User: The target is a sensor histidine kinase from Thermoflexus sp.

Target sequence: EHSRMETGRLRLRIEPVALDEALQEAMRRVQTEVERRGHVVRVELPEVPPQVPADRERLIAILSKILDNAVKYTLPGGEIWVRAMQVGSEWVCEISDNGIGIAPEDQEHLFTPFWRSEDPRVREVPGFGLSLAVARGLLRAMGGGIEIESQPERGTSVRIRLPNASSD

Starting minibinder: MKSRRERRQEAAADRAVREALRLLRENGLRGGYVVFYPRRDGGISASPSFSNPDSPAAKRAKARIEAFVDRLSRRLR

Co-folded model of the target and the binder:
């Protein structure tokens, strides 16, 4: 939670983390559900995997949460896209789906701690794990950020950004 | 932004995803994930993954997806 990070000293172990390895671990955690729901996940990675300064376990948890949301809110037979790319001095990981999207009124609360949607399609799906509020706080503590773009019935795109760890 | 080569590689990946979906259905598989890499020589590589990779259906789908991507990649170069 963001307030704990400010008052209690968040303890992050920042090290060079191979983004492709972190993403593959997160993908393994959702693989069975992807197959059960009939999703196809396209993962595009650069040929040379980037390294990012991050807490490995926290980054995997963040990616897992974002992927898990994409899986749970994409209708059976739907598609999920994962793309890692360099944009300026940052690495960006984008996770997109063609699922139900997020109502405009819900979008104002995505990062509000303890908030839950009143949408029956969202409310009936089991909730779990890391909140988006916590994920944003962790990403900011690692020098990055998170942004969400969504349109009801069109899908959701989540972008996380992390500084380039390369000395080059 | 994206170079002409990068755009061609992305278009090829889009074709590969559509074909992968068809091959999954043809072999009775419901879903899975495919990792695509742009290559420095202008081609692409693919690595499909399944929770039960040893099943005959998964092996057939993997082989056919990889063969399709190899052919597509050679045309890009």

All structures and outcomes here are computed predictions, unconfirmed by experiment.

What do the binder edits F36R and S51K do in the first round?

Model: They bring a large predicted loss, so the starting design remains the reference. Binder F36 lay against target R42, and binder S51 hydrogen-bonded to target E35. The variant cannot be placed reliably. Arginine beside R42 may be repelled, but either edit could be responsible.

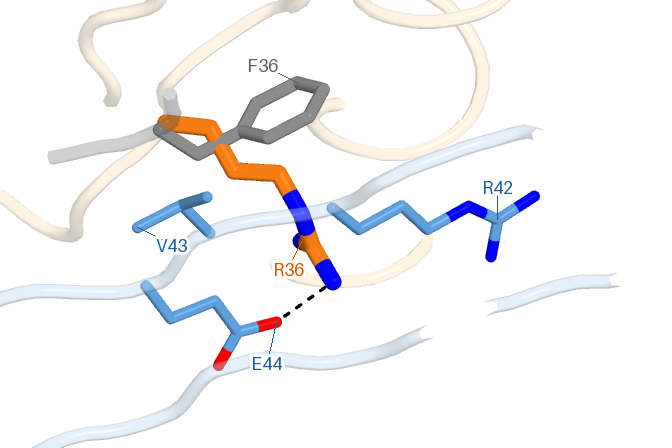
F36R near target R42, V43 and E44, with the old side chain gray, the new one orange and target residues blue. The close-ups each come from a single predicted structure, whose polar contacts are dashed; a bond that most other predictions lack is treated as absent in the text.

User: What about L21A with Y33E?

Model: Another large predicted loss, with no dependable binding geometry. L21 in the binder's first helix touched target V40, while Y33 on its first strand covered target M27, Q31 and V41. Shrinking one and charging the other probably sacrifices nonpolar packing.

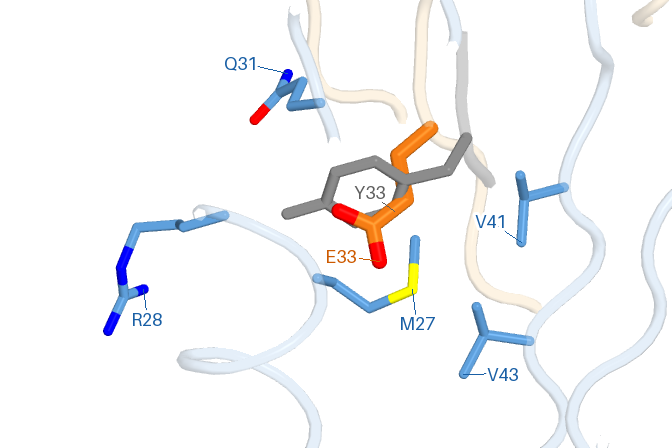
Y33E overlaid on the reference pose, near target M27, Q31 and V41.

User: And G32N with S49Q?

Model: The predicted loss is again large, and the pose uncertain. Binder G32 paired through its backbone with target H39 and V41, and S49 on the binder's second strand hydrogen-bonded to target Q31. Larger side chains may crowd these sites.

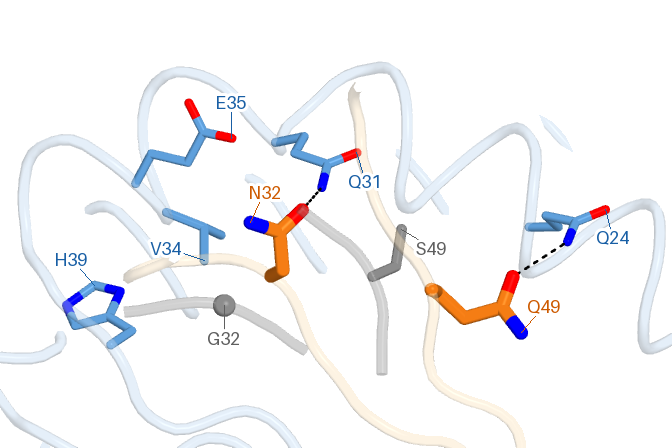
G32N and S49Q with target Q31, V34 and H39.

User: How does A13I fare?

Model: It gives a predicted gain and becomes the reference. Alanine on the first helix only grazed target R42 and E44, whereas isoleucine rests against E44, plausibly filling a gap. Binder S49 also adds a backbone hydrogen bond to target Q31.

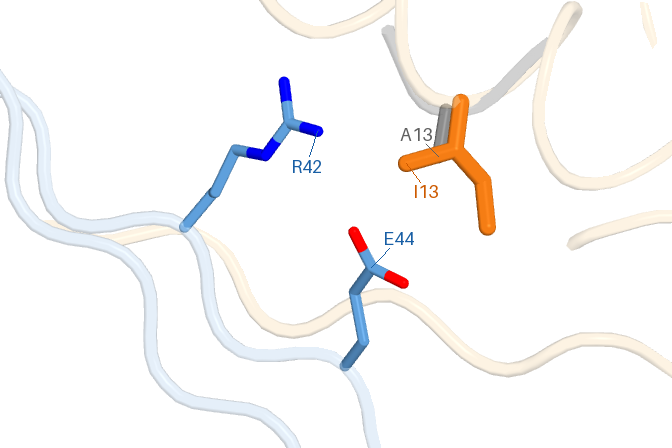
A13I beside target R42 and E44.

User: What happens with V35A?

Model: A predicted loss, so valine stays. On the first strand it nestled against target V43 and L45, while alanine scarcely reaches V43. This hydrophobic patch seems to need the extra bulk.

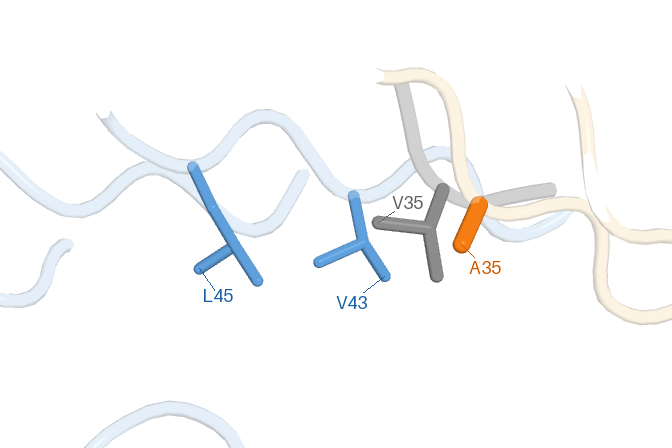
V35A beside target V43 and L45.

User: What about R30E and S49D?

Model: Together they produce a predicted loss. Binder loop residue 30 gives up its hydrogen bond to the backbone of target R36, and binder D49 keeps only the backbone bond to target Q31. Carboxylates cannot donate hydrogen bonds, which may explain both changes.

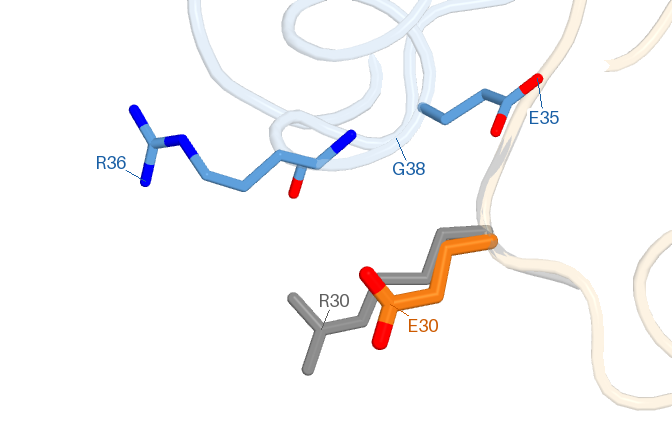
R30E near target E35, R36 and G38.

User: And Y33D with S49F?

Model: This round shows a large predicted loss, without a trustworthy pose. Aspartate seems ill suited to target M27 and V41, and phenylalanine lacks the hydroxyl that bonded to target Q31. Their effects cannot be separated.

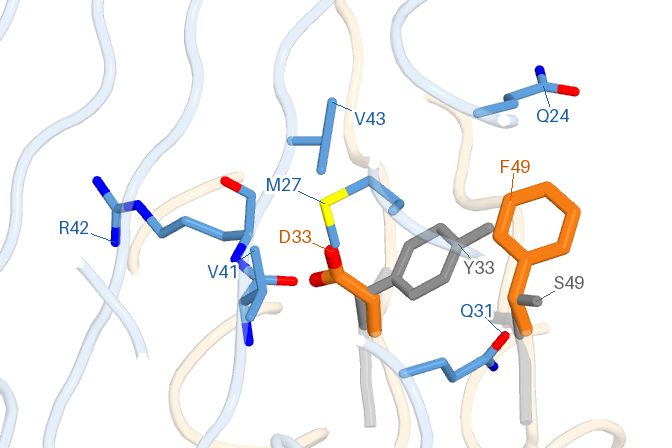
Y33D and S49F overlaid on the reference pose, near target M27, Q31 and V41.

User: What does Y37R do?

Model: It earns a predicted gain and joins the reference. Tyrosine on the first strand leaned on target L45. Arginine keeps that contact and adds a salt bridge to target D20, packing against E47 and a hydrogen bond to the P46 backbone. Its long stem and positive tip appear to suit this partly nonpolar, partly acidic surface.

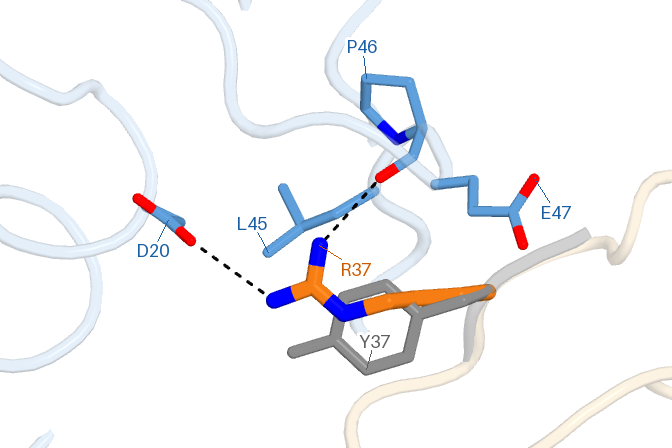
Y37R with target D20, L45, P46 and E47.

User: How about Y33F with K59R?

Model: A predicted gain, and both carry forward. Binder F33 retains target M27, Q31 and V41 and also reaches target V30 and V34, although binder F50 and S51 lose contacts with Q31. Dropping the hydroxyl may let the ring settle better. Position 59, in the binder's second helix, has no lasting target contact either way, but its contribution is not isolated.

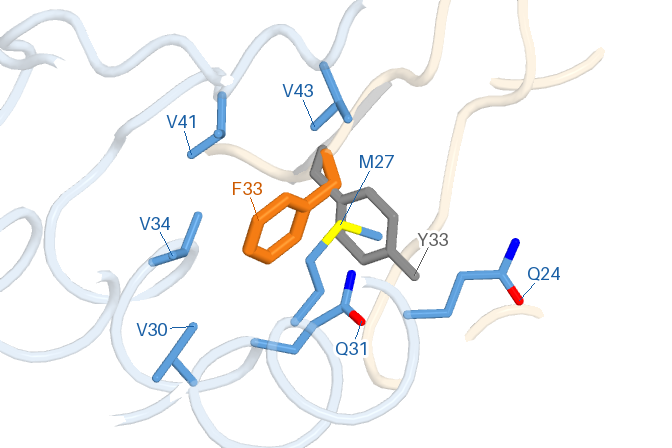
Y33F among target M27, V30, Q31, V34 and V41.

User: What follows from L24M and F33P?

Model: A large predicted loss. Of the ring's target partners, proline keeps only Q31, and it generally disrupts strands. In the binder's first helix, M24 also loses leucine's faint contact with target V40. Proline is the likelier cause, though untested alone.

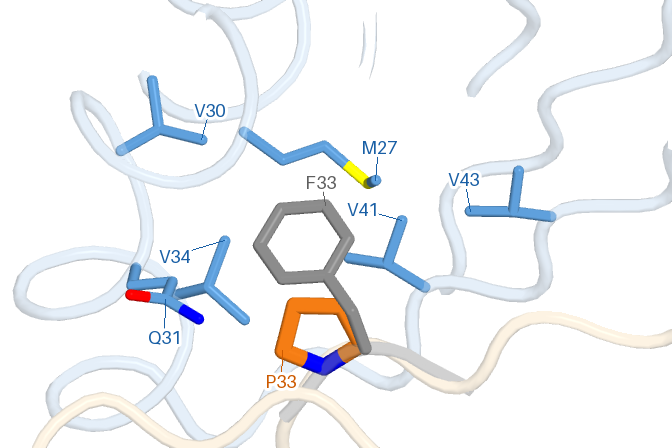
F33P among target M27, Q31 and V41.

User: And E10H with F36L?

Model: The prediction is essentially unchanged, so the reference stands. Binder helix position 10 loses its salt bridge to target R83. Binder L36 no longer lies against target R42 but preserves the backbone bonds to V43 and L45, suggesting that strand pairing matters more than the ring.

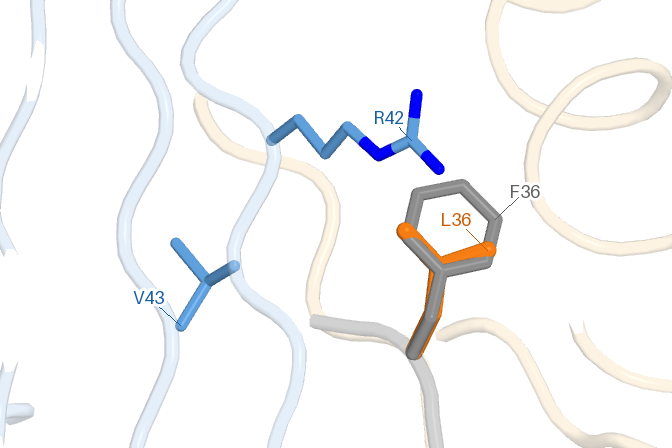
F36L beside target R42 and V43.

User: What about G31S?

Model: It causes a large predicted loss. The loop glycine only skimmed the target, while serine presses against target V34 and G38. Binder S49 loses its hydrogen bonds to target Q31, and binder S51 its backbone bond to target E35. Even a small side chain apparently displaces the neighboring segment.

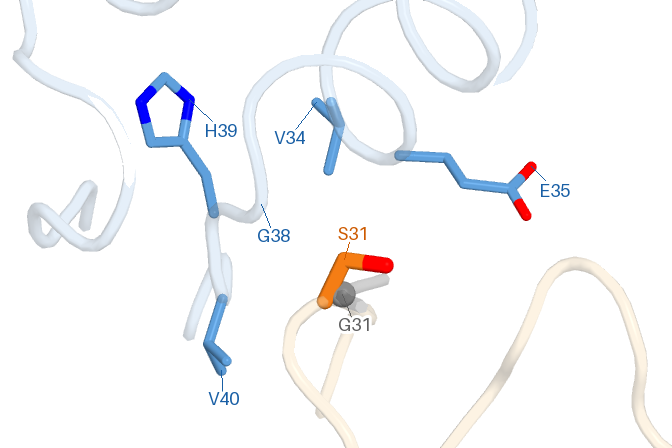
G31S near target V34, E35 and G38.

User: How do D14Y and V34I fare?

Model: They come out about level, and neither is kept. The binder's helix loses the D14 salt bridge to target R42. Binder I34 maintains backbone pairing with target V41 and V43 and adds contact with V40. The effects may cancel, or both may be small.

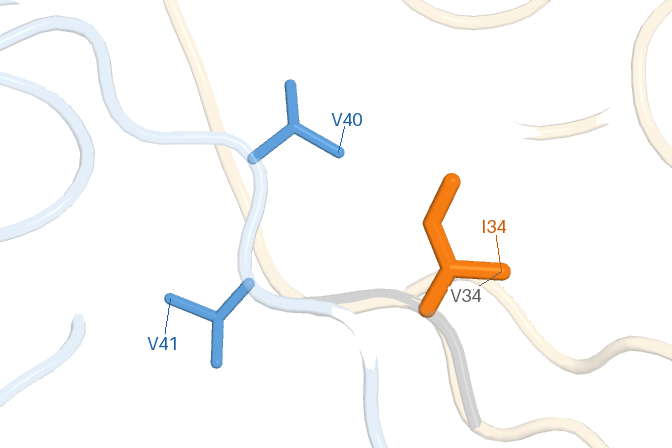
Binder V34I beside target V40 and V41.

User: What does F50K do?

Model: The result is a large predicted loss. This loop phenylalanine merely brushed target Q31 and E35, and lysine just grazes Q24. Yet binder F33 loses target V30, and binder S49 its bonds to Q31. The ring may therefore support the binder's own shape.

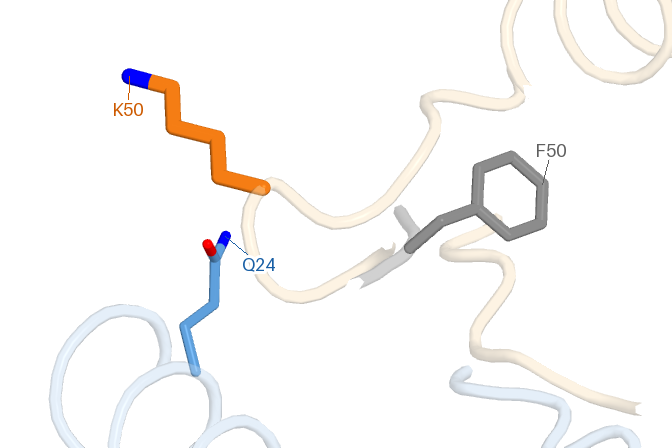
F50K near target Q24, with the old binder overlaid on the new pose.

User: And S51A?

Model: No appreciable change is predicted, so the reference holds. Alanine in this loop gives up serine's side-chain hydrogen bond to target E35, keeps the backbone one and settles against target Q31, apparently an even trade.

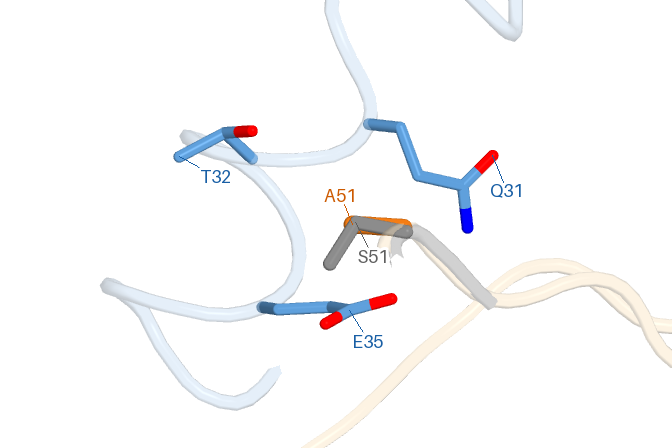
S51A near target Q31, T32 and E35.

User: What about I44L together with S51A?

Model: That pair yields a predicted gain and becomes the reference. A51 makes the same trade, while position 44 on the binder's second strand has no persistent target contact before or after. Binder E10 gains a salt bridge to target R42, but binder R37 loses target E47 and binder S49 its side-chain bond to target Q31. Since S51A alone is neutral, I44L or the combination seems responsible, though the contacts do not show how.

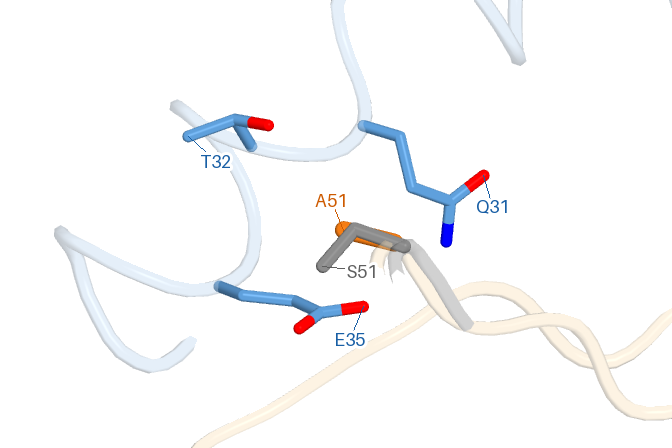
S51A beside target Q31, T32 and E35.

User: How does R40K compare?

Model: It is a predicted tie and is not kept. Either loop residue hydrogen-bonds to target E47 through its backbone, which presumably makes the swap harmless.

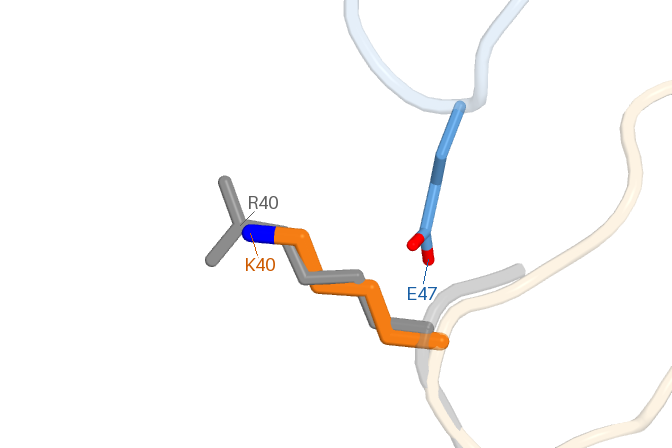
R40K beside target E47.

User: And E10D with F33I?

Model: The prediction hardly moves, leaving the reference in place. The shorter D10 loses salt bridges to target R42 and R83 and stays near the like-charged E44. Binder I33 holds target M27, Q31 and V41 but loses V30 and V34. Target Q31 regains a hydrogen bond from binder S49 and loses contact with binder A51. These shifts do not fully explain the tie.

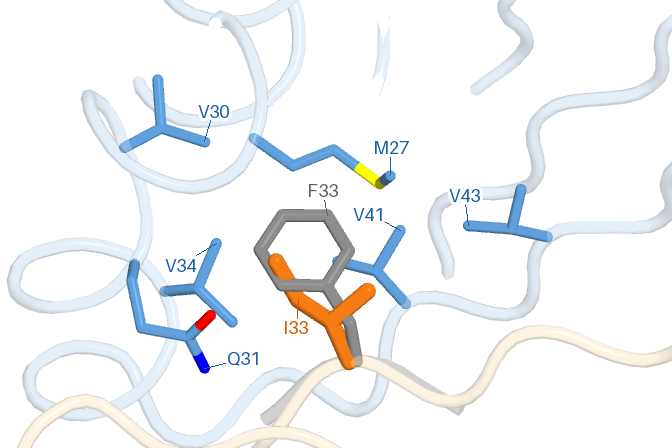
F33I among target M27, V30, Q31, V34 and V41.

User: Which design is best overall?

Model: The reference carrying A13I, Y33F, Y37R, I44L, S51A and K59R, a large predicted gain over the start with a confidently modelled interface.

Its sequence: MKSRRERRQEAAIDRAVREALRLLRENGLRGGFVVFRPRRDGGLSASPSFANPDSPAARRAKARIEAFVDRLSRRLR

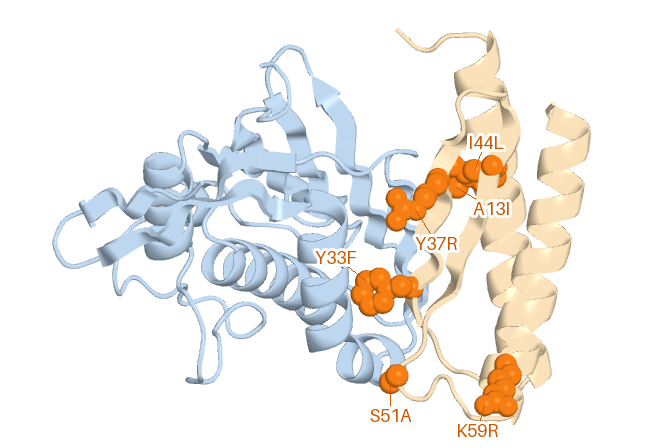
The final complex, with the target pale blue, the binder pale orange and side chains that differ from the start as orange spheres.

User: What does this target want from a binder?

Model: The predictions favor a strand whose positions 32, 34 and 36 pair through the backbone with target H39, V41, V43 and L45. Along that strand, they favor a hydrophobic side chain at 33, such as phenylalanine or isoleucine, valine over alanine at 35, and arginine at 37 reaching target D20. From the binder's helix, nonpolar I13, V17 and L21 cover target E44, R42 and V40, while the salt bridges at binder 10 and 14 appear more negotiable.

They also favor keeping binder G31 and F50, R30 as a hydrogen-bond donor, and small residues at 49 and 51 facing target Q31 and E35, with L44 accompanying A51. Acidic residues or proline at 33, asparagine at 32 and arginine at 36 look best avoided, although each appears only alongside another edit.